The target was an HPt domain-containing protein from Ramlibacter.

Target sequence: MSDAADFQKALQQFRDDYARQVPERLAEARAFLRQCLAAPQDEEPLRGLHGIVHKIAGSAGTFGLKDLSVAARTLEERLDAMLLQPARTRDDFAPLQDELAGLDRLL

Starting minibinder sequence: SQLDRVRRALARSDLSPGQQRRAFRRFAALYRTFRRAVANSKRVPASDIAELKRMTDVYMDDIPDHLPPRRARRLKRAHEREVRAVERAAQ

Structure prediction before any mutation:
Amino acid sequence: MSDAADFQKALQQFRDDYARQVPERLAEARAFLRQCLAAPQDEEPLRGLHGIVHKIAGSAGTFGLKDLSVAARTLEERLDAMLLQPARTRDDFAPLQDELAGLDRLL
Amino acid sequence: SQLDRVRRALARSDLSPGQQRRAFRRFAALYRTFRRAVANSKRVPASDIAELKRMTDVYMDDIPDHLPPRRARRLKRAHEREVRAVERAAQ
């Protein structure tokens, strides 16, 4: 196998490794969302959720998961807007449950 | 080595010992893949080297988020040196 083909196999291993780690990151995001639902005014879990979604949005395309990156970017934009709100309620977070579940389907 | 730098930085982080082990295992697996790419980088197109750089930059961003800014900057500079060495070796 040529050096170029072997190099491409290494790049594919990076893509595969990234994809295998995404479910754990999304599980962490779901845990933060549960905390947001339980205590909507607490910004700490919202910032945790935003951080995970931000990293996926910025990185998934690099590893060949463009649909995931786009969907994560849309969710990130909503979370950015929510962080700027003076107050938040459970109703602000409830729609995010389905949106976050949708990210799992894009792996 | 870069693995030693990351291990020491994680030991000084706010992470629990279990979190440190998980973060290190994740980085070590990816770093081994990086080293395999380096070993096979002779006569590889510049576009493929650029793709490798983009991927490894993503992985290096995860570790600094847990570190004081000075340690994060040191790790990022060490990473940049390794990437430039890959670029030179591929010529």
């Amino acid at each position: 196998m040529s050096d170029a083909a072997d190099f491409q196999k290494a790049l594919q291993q990076f893509r595969d490794d990234y994809a295998r780690q995404v479910p754990e990151r999304l599980a962490e995001a779901r845990a933060f969302l549960r905390q947001c639902l339980a205590a909507p005014q607490d910004e700490e879990p919202l910032r945790g959720l935003h951080g995970i979604v931000h990293k996926i949005a910025g990185s998934a395309g690099t590893f060949g998961l463009k649909d995931l990156s786009v969907a994560a970017r849309t969710l990130e934009e909503r979370l950015d807007a929510m962080l700027l709100q003076p107050a938040r309620t459970r109703d602000d977070f409830a729609p995010l449950q389905d949106e976050l579940a949708g990210l799992d389907r894009l792996l | 080595s870069q693995l030693d730098r990351v291990r020491r930085a994680l030991a000084r982080s706010d992470l629990s010992p279990g979190q440190q082990r998980r973060a290190f295992r994740r980085f070590a697996a990816l770093y081994r893949t990086f080293r395999r790419a380096v070993a096979n980088s002779k006569r590889v197109p510049a576009s493929d080297i650029a793709e490798l750089k983009r991927m490894t930059d993503v992985y290096m961003d995860d570790i600094p988020d847990h570190l004081p800014p000075r340690r994060a900057r040191r790790l990022k500079r060490a990473h940049e040196r390794e990437v430039r060495a890959v670029e030179r070796a591929a010529q």

Nothing was measured in a laboratory; every structure and every effect described here was computed.

R54K, placed in the starting design, was predicted to be inconsequential for binding. Arg54, in the binder's third helix, only grazed target Thr62, and lysine did the same, so one long cation apparently served as well as another at this margin. The starting design remained the reference, the best design so far, against which each candidate was judged.

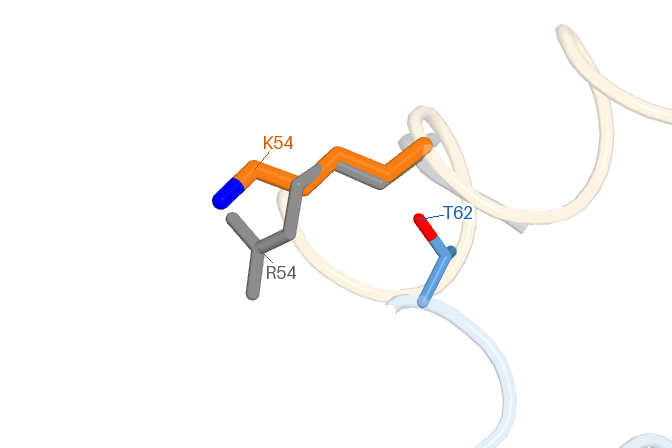
R54K beside target Thr62, with the old side chain in gray, the new one in orange and the target in blue. Dashes in these pictures mark polar contacts in a single prediction; the description keeps to bonds found in a majority of the models.

I49M made for a better predicted binder. Ile49, in the third helix, had rested against target Phe7, whereas methionine found no lasting partner. Elsewhere, binder Ala29, Thr33 and Asp48 gained contact with target Phe14, Phe7 and Leu11, respectively, and binder Arg26 no longer lay near the like charge of target Arg25. Although a few other contacts lapsed, the benefit may have come from this resettling. The candidate became the reference.

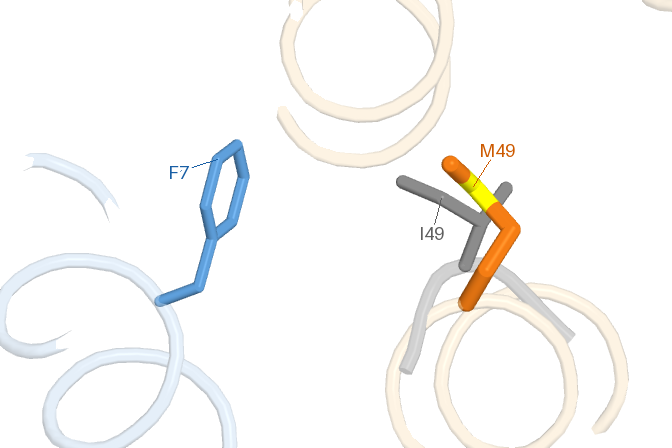
I49M and target Phe7.

Modelling of E51T/Y59K indicated severely impaired binding. In the reference's third helix, Glu51 lay against target Leu11 and formed a salt bridge with Arg15, while Tyr59 hydrogen-bonded to target Gln21 and touched Phe63. The candidate could not be placed on the target with confidence. Exchanging an aromatic ring for a charge beside a nonpolar surface may have been costly, but the two effects could not be separated, and neither replacement was kept.

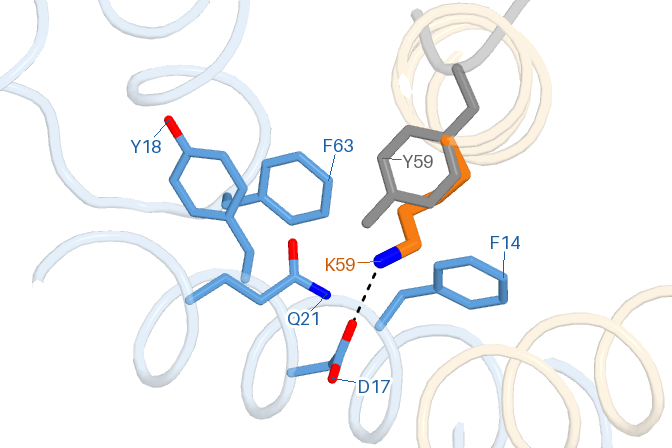
Y59K with target Phe14, Asp17, Tyr18, Gln21 and Phe63.

Y59F was evaluated next and was predicted to hurt binding. Without the hydroxyl, the hydrogen bond to target Gln21 disappeared, and the ring lay against target Phe14 instead of Phe63. The whole binder shifted, gaining salt bridges to target Glu24 and Glu28 but losing second-helix contacts with Phe7 and Phe14. Tyrosine, which was retained, probably helped fix the binder's position by combining a ring with a polar tip.

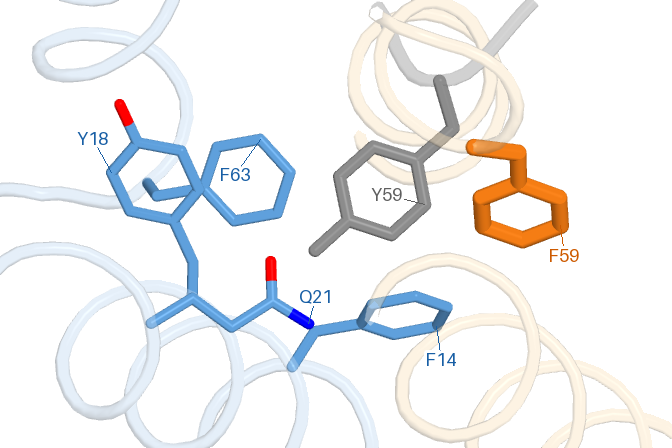
Y59F with target Phe14, Tyr18, Gln21 and Phe63.

In the model, V44D proved strongly unfavorable to binding. Val44, in the loop between the binder's second and third helices, had leaned on target Phe7; aspartate made no persistent contact. A carboxylate is costly to strip of water and is a poor partner for the face of a phenyl ring, which may explain the loss. New polar links from binder Arg26 and Tyr59 to target Asp17 did not compensate, and valine stayed.

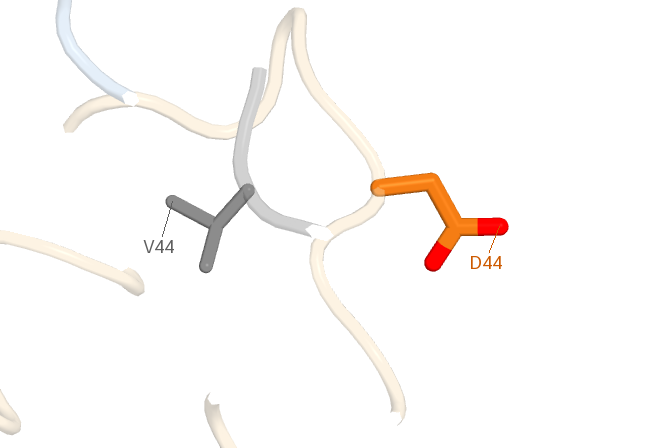
V44D, with the old binder laid onto the new pose and no target residue near enough to draw.

N40Y gave a worse predicted binder. Asn40, in the second helix, had only brushed target Asp3 and Phe7, while tyrosine pressed against Asp6 and Phe7. However, the contacts of binder Ala29, Thr33 and Asp48 that had arrived with I49M were lost. The ring seemed to gain its local contact at the expense of the wider fit, and it was not adopted.

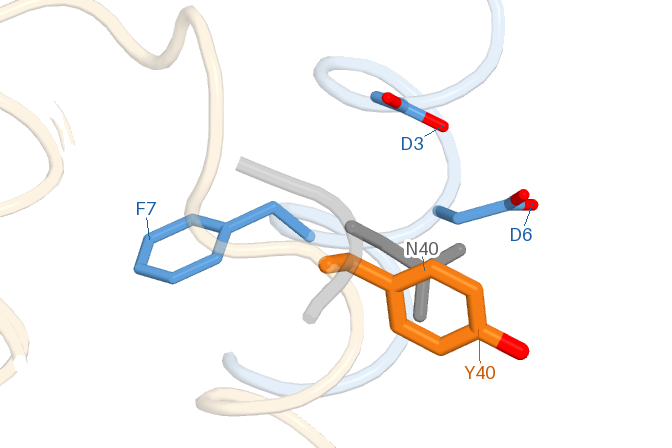
N40Y with target Asp3, Asp6 and Phe7, the old binder laid onto the new pose.

For L52K, the computed result was greatly impaired binding. Leu52, in the third helix, sat against target Leu11 and Phe14, in the middle of the nonpolar surface. With lysine, no reliable arrangement of the complex emerged. The likely cause was a positive charge forced into a site with no evident partner for it. The reference kept its leucine.

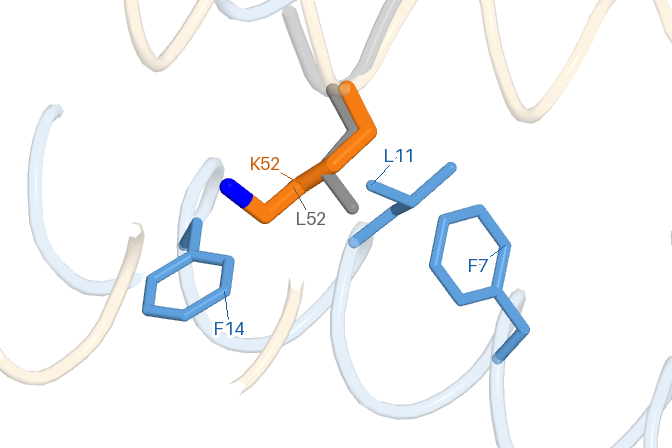
L52K with target Phe7, Leu11 and Phe14.

V58T neither helped nor hurt predicted binding. Val58, in the third helix, touched target Ser59, Thr62 and Phe63, and threonine preserved the contacts with Ser59 and Phe63. The two side chains have nearly the same branched shape, and this partly polar patch apparently accepted a hydroxyl in place of a methyl group. The reference was unchanged.

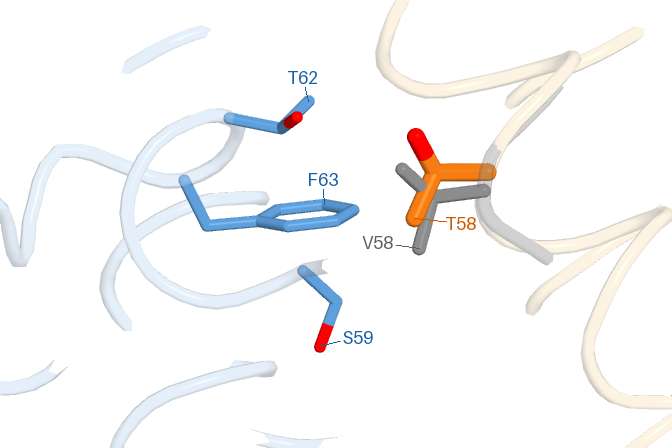
V58T with target Ser59, Thr62 and Phe63.

A37L appeared unfavorable to binding in the prediction. Both alanine and leucine met target Phe7 from the binder's second helix, so the contacts alone did not explain the decline. Possibly the helix passed so close to the ring that a methyl group already filled the space. Alanine was retained.

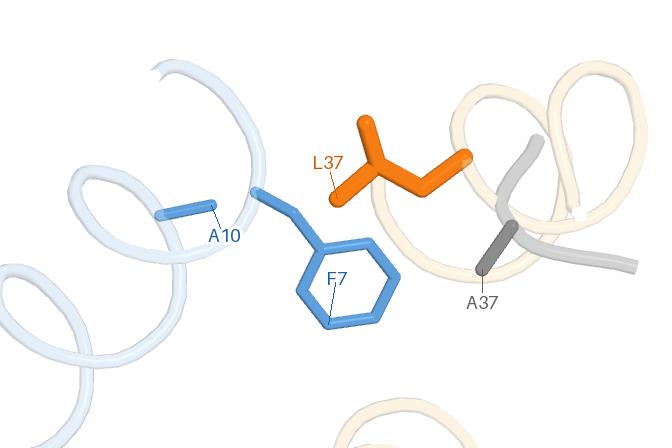
A37L with target Phe7 and Ala10.

Against the target, T33Y made for a poorer modelled binder. Thr33, in the second helix, touched both target Phe7 and Phe14. Tyrosine kept Phe14, reached Gln13 and Asp17, and hydrogen-bonded to Arg20, but it gave up Phe7, and binder Asp48 parted from target Leu11. A compact residue between the two rings seemed more useful than a long one reaching toward polar neighbors, so the candidate was set aside.

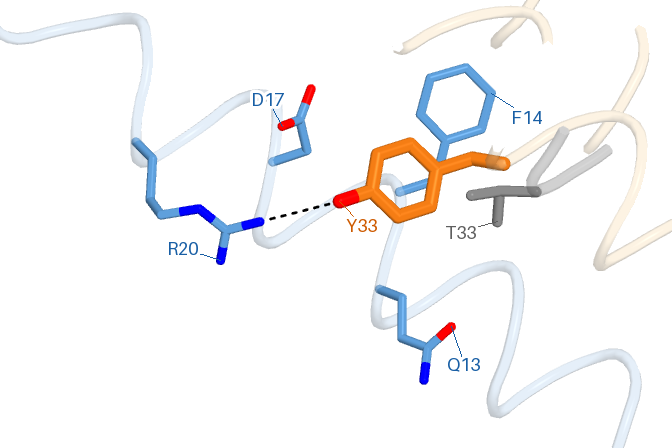
T33Y with target Gln13, Phe14, Asp17 and Arg20, the old binder laid onto the new pose.

The prediction for F34Y/E51L was improved binding. Position 34, in the second helix, had no regular contact with the target as either residue. At position 51, leucine gave up the glutamate's salt bridge to target Arg15, kept contact with Leu11 and added Thr62, which binder Val58 ceased to touch. Extending the nonpolar face may have been worth more than the ion pair, although neither replacement was tested alone. Both entered the reference.

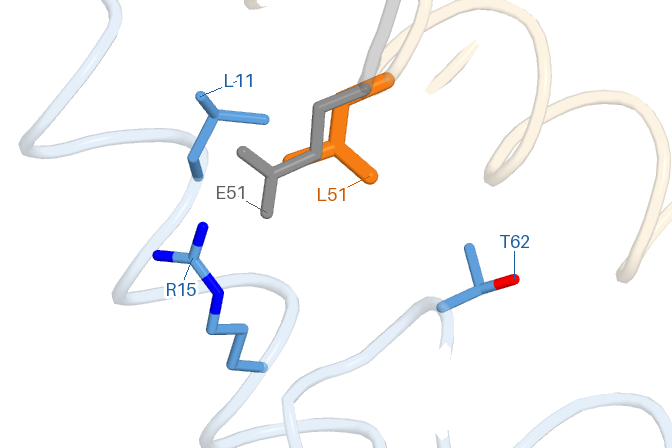
E51L with target Leu11, Arg15 and Thr62.

When T33V was evaluated, it left predicted binding about where it had been. Valine touched target Phe7 and Phe14 just as threonine had. Together with the tyrosine result, this suggested that size and shape mattered more at position 33 than the hydroxyl did. Threonine remained in place.

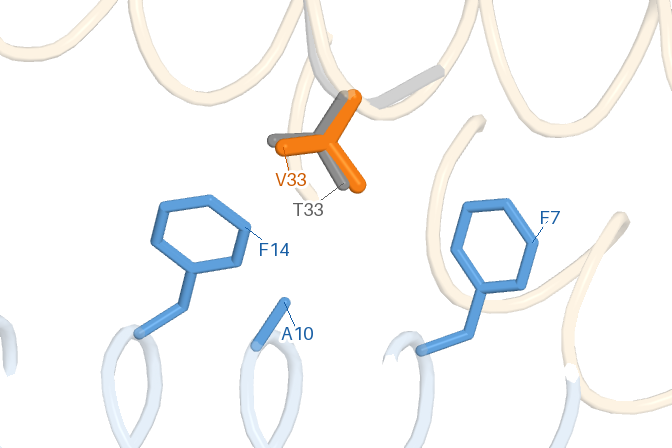
T33V with target Phe7, Ala10 and Phe14.

V44S/M55N, placed in the reference, was predicted to be highly unfavorable. Val44 had covered target Phe7 from the loop, and Met55 had spanned target Leu11, Phe14 and Phe63 from the third helix. With small polar residues at both sites, the model found no dependable complex. Loss of nonpolar packing was a plausible cause, though the share of each replacement was unknown. Both were discarded.

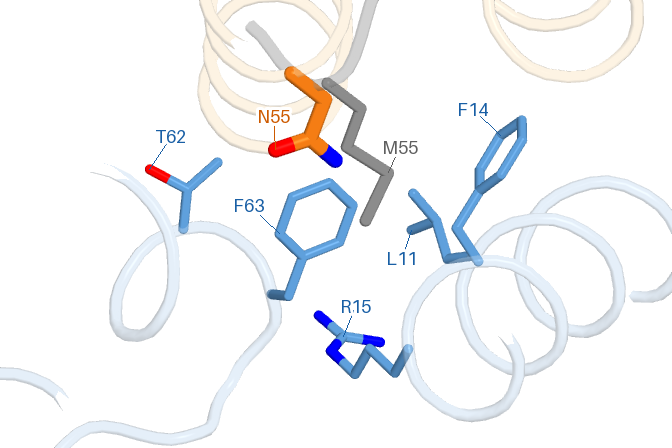
M55N with target Leu11, Phe14, Arg15, Thr62 and Phe63.

L30V yielded a better predicted binder. Leucine and valine both met target Phe14 from the second helix. Farther away, a backbone hydrogen bond formed between binder Asp61 and target Lys55, although binder Arg26 again approached the like charge of target Arg25. The shorter side chain may have let the binder seat more comfortably, and this candidate became the reference.

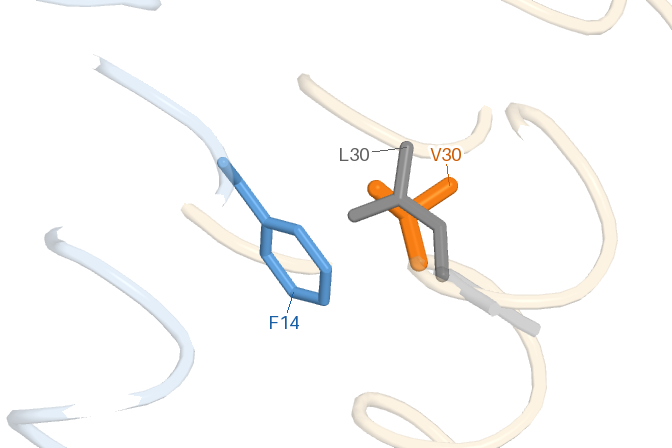
L30V and target Phe14.

For V30I, the model reported impaired binding. Isoleucine still touched target Phe14, but binder Ala29 lost that ring. Binder Tyr59 traded its hydrogen bond with target Gln21 for bonds to Asp17 and the Phe14 backbone, and binder Asp62 lost its salt bridge to target Lys55. Since both leucine and isoleucine fared worse than valine, one extra carbon appeared enough to disturb the fit. Valine was kept.

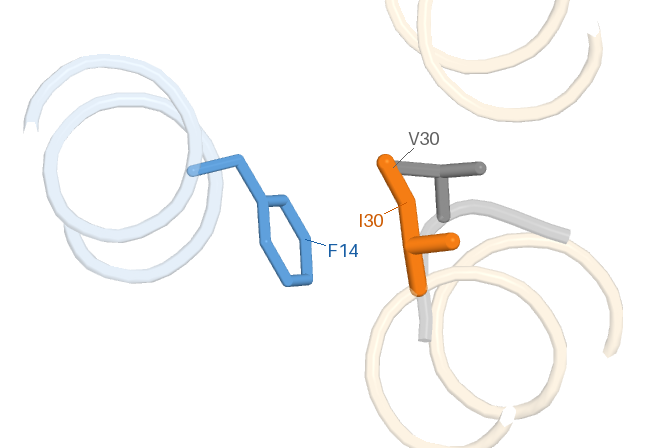
V30I and target Phe14.

L52F was computed to neither help nor hurt binding. Phenylalanine maintained the leucine's contacts with target Leu11 and Phe14 and also reached Phe7. The site evidently had room for a larger uncharged group, but the added contact brought no clear advantage, and the reference stood.

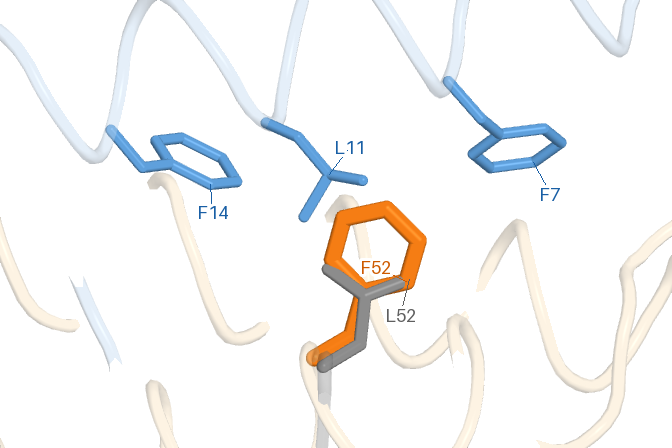
L52F with target Phe7, Leu11 and Phe14.

D61E seemed inconsequential for predicted binding. The backbone hydrogen bond between Asp61, late in the third helix, and target Lys55 gave way to a glancing contact. That bond was therefore probably a minor contributor, and unlikely by itself to explain the gain from L30V. Aspartate stayed.

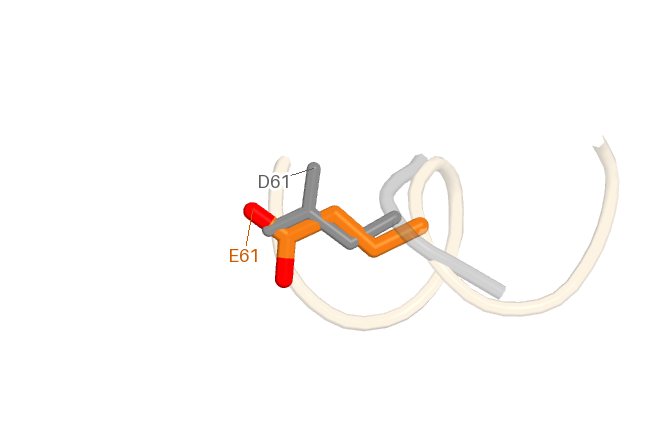
D61E, with no target residue near enough to draw.

L52N/D61F made for an essentially unchanged binder in the model. Asn52 touched target Phe7 and Leu11 but not Phe14, and Phe61 found no stable partner. Binder Asp48 gained target Phe7, while binder Leu51 lost target Leu11 and binder Asp62 lost its salt bridge to target Lys55. Tolerance of asparagine suggested that lysine's charge or length, more than polarity itself, had been the trouble at position 52. However, the reference had since changed and a second replacement was present. Neither was carried forward.

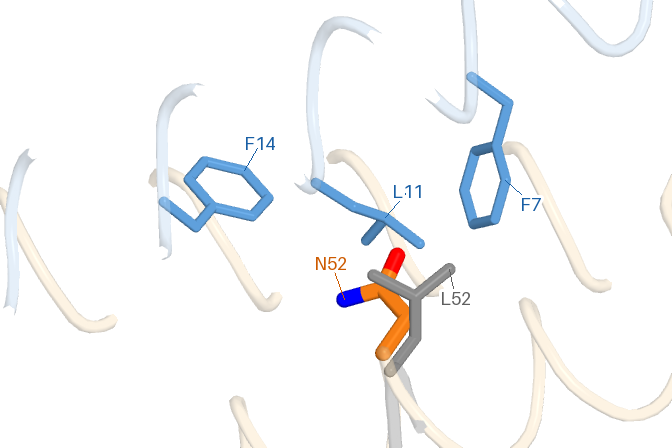
L52N with target Phe7, Leu11 and Phe14.

Model output for R36E indicated unaltered binding. Arg36, in the second helix, had just skimmed target Phe7, whereas glutamate lay against Met1 and Phe7. Indifference to a charge reversal suggested a peripheral position whose charge remained largely in water. The replacement was not adopted.

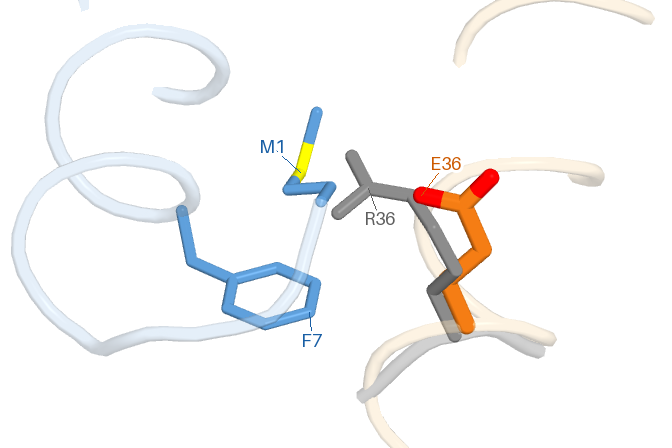
R36E with target Met1 and Phe7.

The best design overall carried L30V/F34Y/I49M/E51L. It was predicted to bind far better than the starting design, with a confidently modelled interface.

Final sequence: SQLDRVRRALARSDLSPGQQRRAFRRFAAVYRTYRRAVANSKRVPASDMALLKRMTDVYMDDIPDHLPPRRARRLKRAHEREVRAVERAAQ

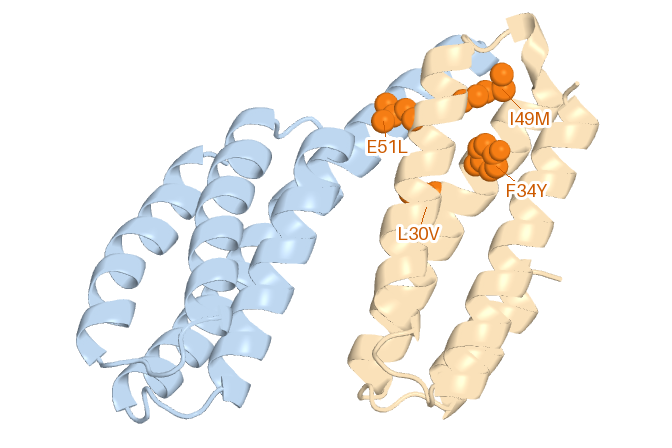
The final complex, with the target in pale blue, the binder in pale orange and the side chains that differ from the start as orange spheres.

Taken together, the predictions favored a closely fitted, mostly nonpolar cover over target Phe7, Leu11, Phe14 and Phe63. The binder's second helix did best with compact side chains facing the rings: valine at 30, threonine or valine at 33 and alanine at 37, followed by valine at loop position 44. The third helix supplied larger nonpolar groups: leucine or phenylalanine at 52, methionine at 55 and leucine at 51, although the last two were varied only in paired replacements. Methionine was preferred to isoleucine at 49, apparently through an indirect effect.

Around this core, the predictions favored tyrosine at binder position 59, touching target Phe63 and hydrogen-bonding to Gln21. Binder Asp62 paired with target Arg25 and Lys55, binder Asp65 with target Lys55, and binder Arg43 with target Asp3, though none of these was varied. Binder positions 36, 54, 58 and 61 tolerated the replacements tried. The changes to avoid, according to the predictions, were aspartate at 44, lysine at 52, loss of the hydroxyl at 59, the paired polar replacements at 44 and 55 or at 51 and 59, and added bulk at 30, 33, 37 or 40, even where it created new contacts.